The target is a PqqD family protein from unclassified Gemmatimonadota.

Target sequence: MRLPTADPQVICCGVAGGAVLLSTEQEVYYGLNTVGAYVWEHLPPVCQTVEQLSAALSALHPDVPVESIRADIQELLDALGAHGLVHSPVGAPTCDDSVAPHSVS

Starting minibinder: SLQRRRGGEDFYMMFRATRERMERILSREYRSREEMRREFRREFREYEDVYDLEEMFEWFYRNFEDLKRVHRELRRRLRQ

Computed backbone of the complex, before any changes:
């Protein structure tokens, strides 16, 4: 599943405990913890799919099931979208399967 | 962190605050951590049933100098 992209009017600044986002349009601040900052920093073009981002986080948190990580990422992405901080890519017609490879040589 | 999700609200989003609220919190001089905690909790009282205000305050306190820097930078950019 393709990741949304960061809204270009959102400013992100790193802090020791994560990151701060500012929606310059809304003039609202959003504080993210270290994992939330990681997700934000790995939005396109760093990662392109939720599966890629989940795999990267899973490698850093091997004691957490990858399905739990994916669910948490999706929930954060939904919240970011609801606040207008990210938006879905245009025209991603996938009929029967995702474009992300599920096997690696 | 990542493995713990609270029902209904954001587990990775520590706070949400208007610019005016941030200005009020970050532009003040505090005589002590306890004074800052009291004023912070007063400012965010309306979110008490949405966020853990103690955890939110601890995050703010830990990152306070960074938050002041970020706020100054954003004021400068908005004055362009």
């Amino acid at each position: 599943m393709r990741l949304p992209t960061a809204d270009p009017q959102v400013i992100c600044c790193g802090v020791a405990g994560g990151a701060v986002l500012l929606s310059t349009e809304q003039e609202v601040y959003y504080g993210l913890n270290t994992v939330g900052a990681y997700v934000w920093e790995h939005l396109p073009p760093v990662c392109q799919t939720v599966e890629q981002l989940s795999a990267a986080l899973s490698a850093l948190h091997p004691d957490v099931p990858v399905e739990s990580i994916r669910a948490d990422i999706q929930e954060l992405l939904d919240a970011l979208g609801a606040h207008g901080l990210v938006h879905s890519p245009v025209g991603a017609p996938t009929c029967d399967d995702s474009v992300a490879p599920h096997s690696v040589s | 962190s990542l493995q713990r999700r609270r029902g209904g609200e954001d587990f990775y989003m520590m706070f949400r605050a208007t610019r005016e609220r941030m200005e009020r919190i970050l532009s003040r001089e505090y005589r002590s951590r306890e004074e800052m905690r009291r004023e912070f909790r007063r400012e965010f009282r309306e979110y008490e049933d949405v966020y853990d205000l103690e955890e939110m305050f601890e995050w703010f306190y830990r990152n306070f100098e960074d938050l002041k820097r970020v706020h100054r930078e954003l004021r400068r950019r908005l004055r362009q």

All structures and binding effects described here come from computation rather than measurement.

## Candidate 1: T18→S and L67→F

With T18→S in a binder loop and L67→F in helix 3, predicted binding is essentially unchanged. Serine, like threonine, only grazes target E27, V28 and Y29. The larger F67 packs against target V20, which leucine hardly reaches, while binder Y12 loses some packing elsewhere. The starting sequence remains the working design.

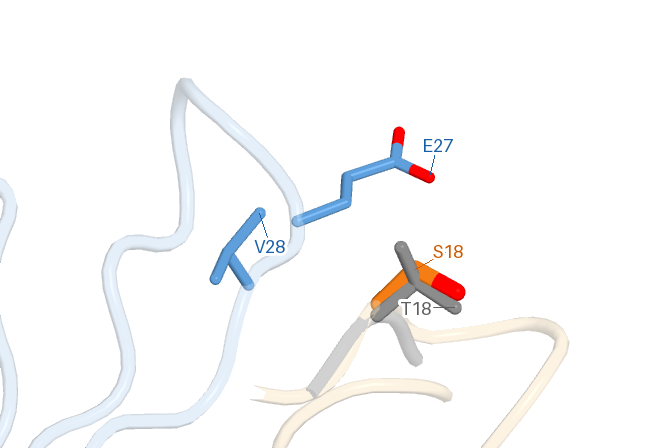
T18→S beside target E27 and V28, with the old side chain in gray, the new one in orange and target residues in blue. These views use one predicted model apiece and draw its polar contacts as dashes; only those that persist from model to model count as bonds in the text.

## Candidate 2: L2→D and L74→K

Together, L2→D and L74→K have a neutral predicted effect. In the binder's N-terminal loop, aspartate gives up leucine's contacts with target V35 and I69. In helix 3, lysine still lies against target L22 but leaves I11 and Y29. New packing of binder F11 on target H61 and I69 may offset these losses. Neither mutation is kept.

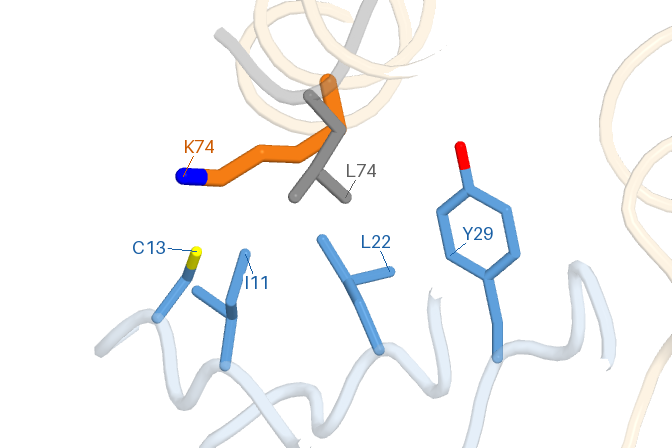
L74→K with target I11, C13, L22 and Y29.

## Candidate 3: F15→N

F15→N, in the binder's strand, is predicted to impair binding severely and is dropped. Phenylalanine rests on target Y29, Y30 and G31 while its backbone hydrogen bonds to that of G31. The variant cannot be placed reliably on the target, so its contacts are unknown. A small, polar asparagine plausibly supports both the packing and the strand conformation poorly.

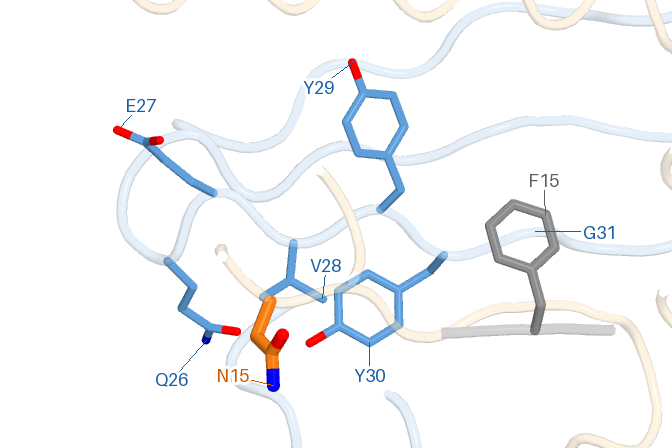
F15→N laid onto the earlier design's pose, alongside target Q26 through G31.

## Candidate 4: R77→S

Predicted binding is about the same after R77→S in helix 3. Arginine's long side chain leans on target I11, whereas serine scarcely reaches it, and binder H71 picks up packing on target Y29. The arginine contact looks dispensable, but the working design stays as it is.

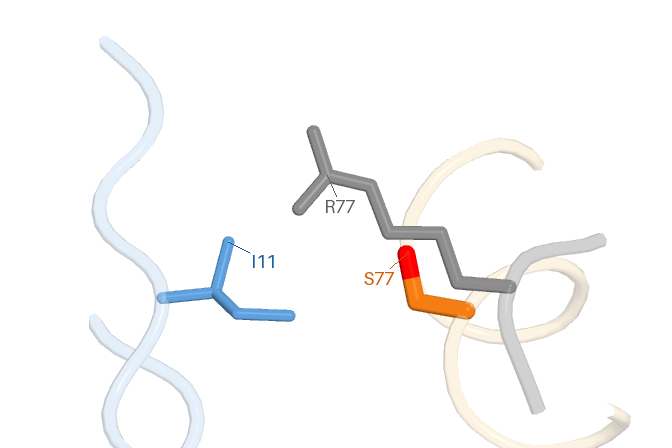
R77→S next to target I11.

## Candidate 5: V70→A and H71→Y

The candidate carrying V70→A and H71→Y in helix 3 is predicted to bind much more tightly, and it becomes the working design. Alanine keeps valine's contact with target C13 but releases V20. Tyrosine exchanges histidine's hydrogen bond to target Y29 for packing against that residue. Binder L74 also gains target C12 and V20, and binder W59 gains target N33.

A smaller residue beside a larger aromatic may let the helix settle better onto these mostly hydrophobic target strands, though the two mutations' contributions cannot be separated.

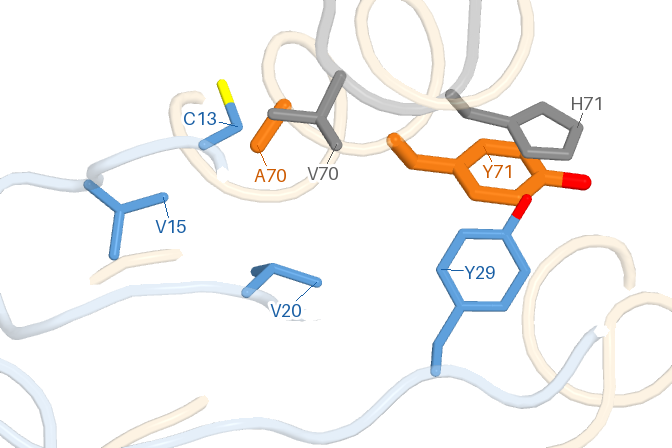
V70→A and H71→Y with target C13, V15, V20 and Y29.

## Candidate 6: E9→D

E9→D leaves predicted binding largely unchanged and is not adopted. This loop glutamate only brushes target E75, and the shorter aspartate has no consistent contact. The charge is conserved and there is little interaction to lose.

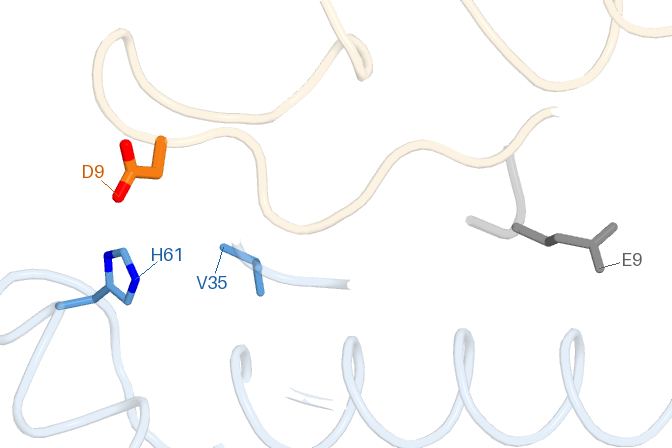
E9→D near target V35 and H61, with the old binder laid onto the new pose.

## Candidate 7: N63→F

The predicted effect of N63→F in helix 3 is negligible. Asparagine hydrogen bonds to the backbone of target G17. Phenylalanine cannot, but it covers A16 and G17 in that target loop, and binder L67 gains packing on target V15. This looks like an even trade of polar for nonpolar contact, and N63 stays.

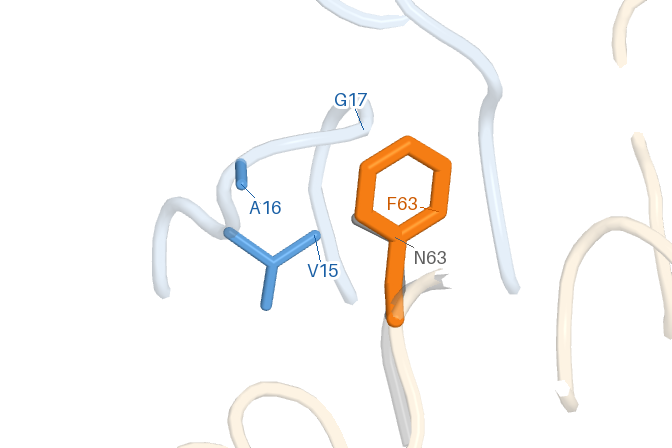
N63→F beside target V15, A16 and G17.

## Candidate 8: Y12→H and F15→Y

Combining Y12→H in the loop with F15→Y in the strand sharply reduces predicted binding. Binder Y12 packs against target N33, V35, D72 and L76, with hydrogen bonds to D72 and the N33 backbone; histidine retains only L76. Binder Y15 preserves the backbone pairing with target G31 but loses target Y29. Either the loosened loop or the added hydroxyl in the strand could be responsible, and both mutations are discarded.

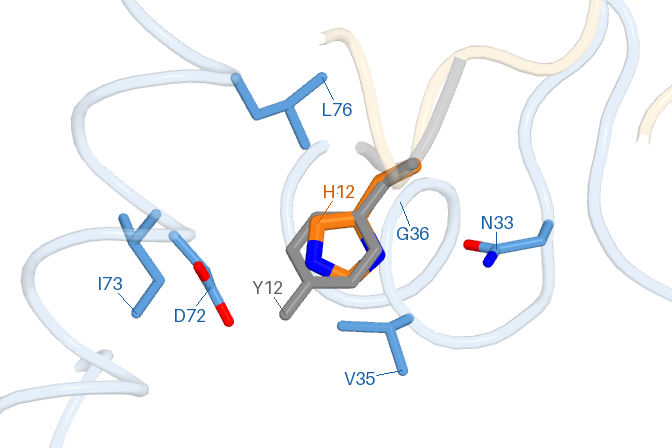
Y12→H among target N33, V35, D72 and L76.

## Candidate 9: R16→Q and A70→L

R16→Q with A70→L is inferior by the score and is set aside. In the strand, glutamine keeps the hydrogen bond to target H83 and the packing on Y30, but loses V28. Leucine touches target C13 as alanine does, yet binder L74 loses target C12 and C13. Extra bulk at position 70 may prop the helix away, although the strand mutation could also contribute.

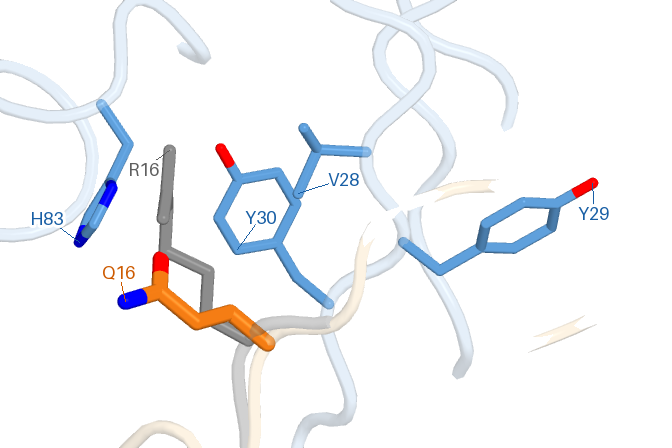
R16→Q with target V28, Y29, Y30 and H83.

## Candidate 10: L78→E

L78→E, near the end of helix 3, makes no appreciable difference to predicted binding. Glutamate preserves leucine's packing on target L22 and T24 while bringing a like charge close to target E27. Perhaps solvent screens the repulsion at the helix tip. The working design keeps leucine.

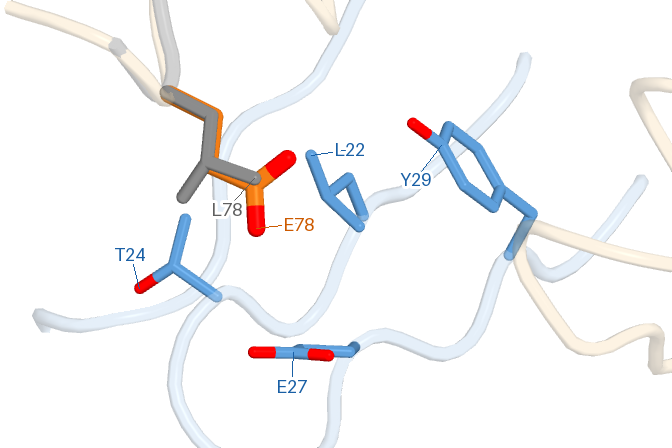
L78→E near target L22, T24, E27 and Y29.

## Candidate 11: L2→Y

The L2→Y candidate is predicted to bind about as tightly as the working design and is not kept. Tyrosine retains target V35 and I69, adds H61 and V64, and hydrogen bonds to D72. Since aspartate is also tolerated in candidate 2, this terminal loop position seems to matter little, however extensive its contacts.

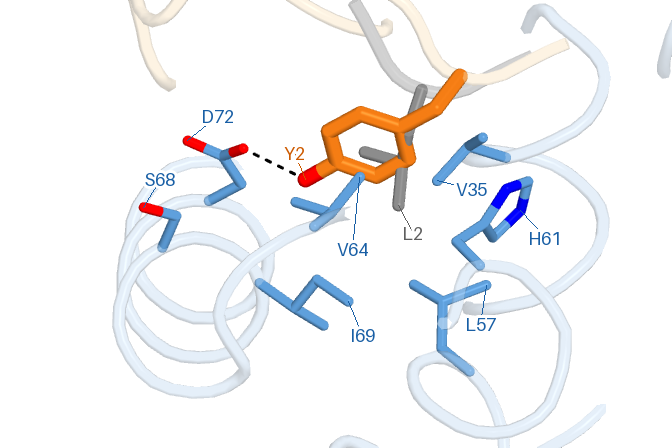
L2→Y among target V35, H61, V64, I69 and D72.

## Candidate 12: L67→F

On its own, L67→F has a strongly negative predicted effect and is rejected. Leucine only skims target V15 and V20, while phenylalanine packs against both, so the contacts do not explain the loss. The same mutation is tolerated in candidate 1, alongside T18→S and before positions 70 and 71 change. One possibility is that the remodelled helix has less room for the ring.

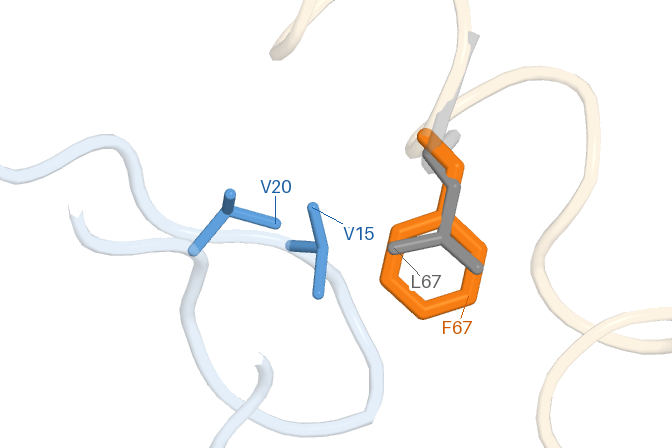
L67→F next to target V15 and V20.

## Candidate 13: L67→P

With L67→P, the binder is predicted to bind far more weakly, so leucine stays. The light contacts with target V15 and V20 disappear, and binder M13 replaces Y12 as the backbone partner of target N33, leaving target Y30 and L32. Proline lacks the amide hydrogen needed for helical hydrogen bonding, so distortion of helix 3 is a likely cause.

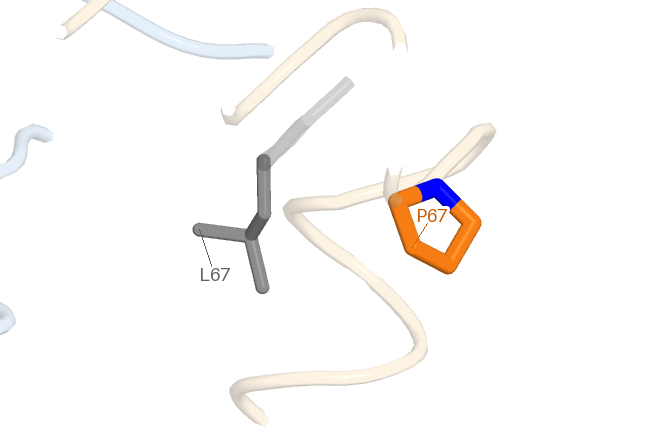
L67→P, with the old binder laid onto the new pose and no target residue close enough to draw.

## Candidate 14: Y12→S

Predicted binding is effectively unchanged by Y12→S, which is not carried forward. Serine forfeits tyrosine's hydrogen bonds and packing, making only glancing contact with target G31, L32, N33 and L76. This tolerance suggests that F15→Y is the costlier mutation in candidate 8, though histidine need not behave like serine.

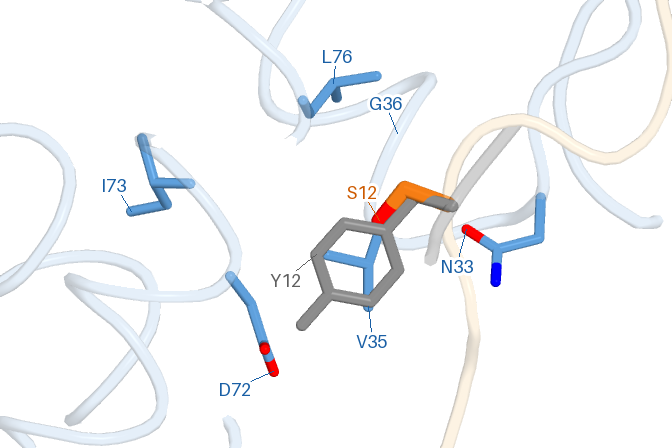
Y12→S with target N33, V35, D72 and L76.

## Candidate 15: L67→Q and E73→K

L67→Q and E73→K, both in helix 3, are together predicted to impair binding greatly, and neither is retained. Glutamine grazes target V15 and V20 much as leucine does, while lysine loosens glutamate's contact with target C13. Binder M13 again takes over the pairing with target N33. L67 may help seat the helix in a way a polar residue cannot, but the charge reversal at 73 clouds that reading.

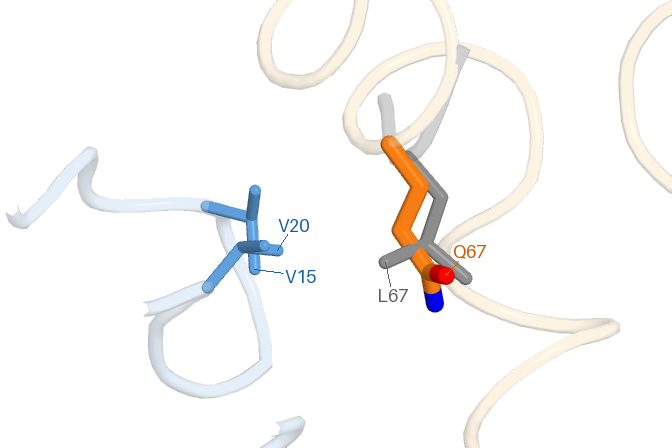
L67→Q beside target V15 and V20.

## Candidate 16: D66→E

The predicted effect of D66→E in helix 3 is negative, so aspartate remains. Both acids pack against target V15 and hydrogen bond to the A16 backbone, and glutamate adds packing on A16. Binder Y12 loses its backbone bond to target N33, but that also happens in neutral candidates. The contacts give no clear explanation; the longer, more flexible side chain may cost more to hold in place.

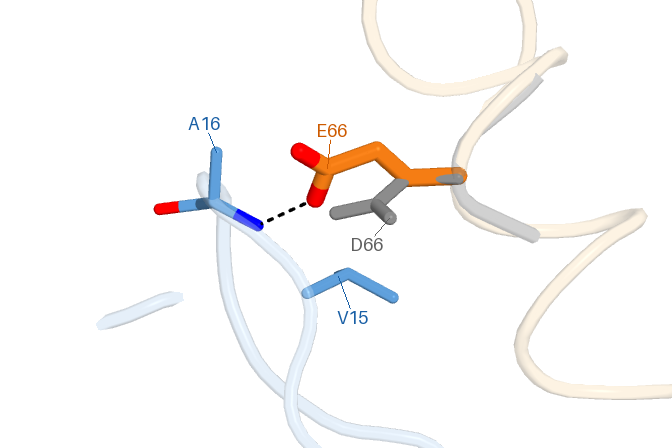
D66→E with target V15 and A16.

## Candidate 17: R19→P

R19→P is predicted to improve binding and joins the working design. Arginine packs on target Y29, whereas proline rests on both E27 and Y29. This position begins helix 1, where proline's rigid ring is often well accommodated and may steady the exit from the strand.

Binder F11 also gains target L57, H61 and I69, while binder M13 leaves target Y30 and L32 and pairs with N33. That shift appears in candidates 13 and 15 too, so it cannot by itself explain the gain.

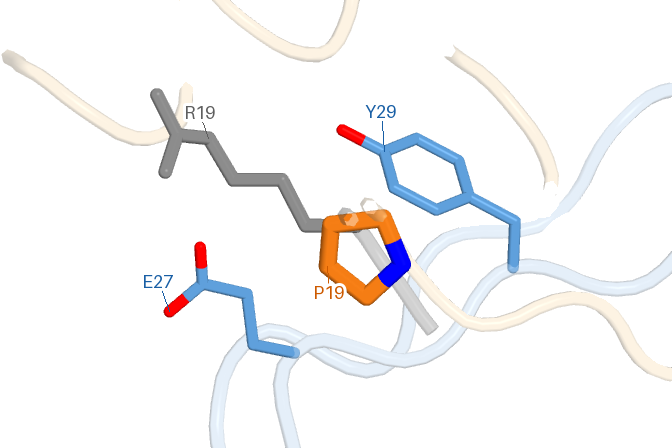
R19→P beside target E27 and Y29.

## The resulting design

The best design overall carries V70→A, H71→Y and R19→P. It has a confidently modelled interface and is predicted to bind much more tightly than the starting binder.

Final sequence: SLQRRRGGEDFYMMFRATPERMERILSREYRSREEMRREFRREFREYEDVYDLEEMFEWFYRNFEDLKRAYRELRRRLRQ

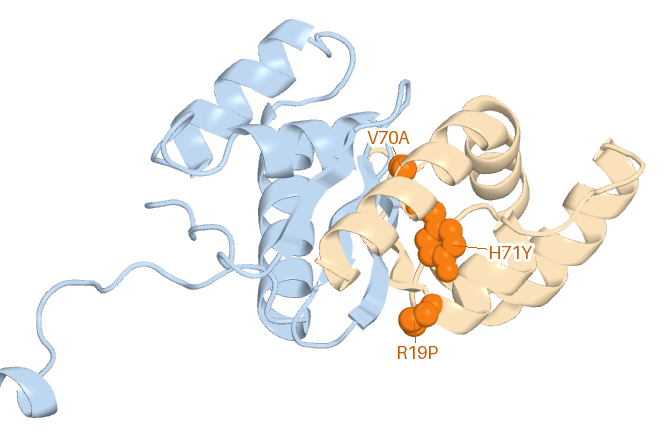
The final complex, with the target in pale blue, the binder in pale orange and side chains that differ from the start as orange spheres.

## What this target wants from a binder

The predictions favor a binder strand paired along the target's Y29 to N33 segment, here through the backbones of binder M13, F15 and A17. Phenylalanine is the preferred residue of those tried at 15, and proline suits the helix start at 19. In the final model, hydrophobic F11 and M14 of the binder reach onto the target's helices, though neither is varied.

Helix 3 supplies the other main surface. The favored combination is a small residue at 70 against target C13 and tyrosine at 71 against target Y29, with leucine at 67 and the short aspartate at 66 beside target V15 and A16.

The predictions argue against asparagine and probably tyrosine at binder position 15, glutamate at 66, and possibly bulk at 70. With A70 and Y71 present, every candidate that replaces L67 fares much worse. Binder positions 2, 9, 12, 63, 77 and 78 each tolerate a single substitution, so adding contacts at such sites is no guarantee of tighter predicted binding.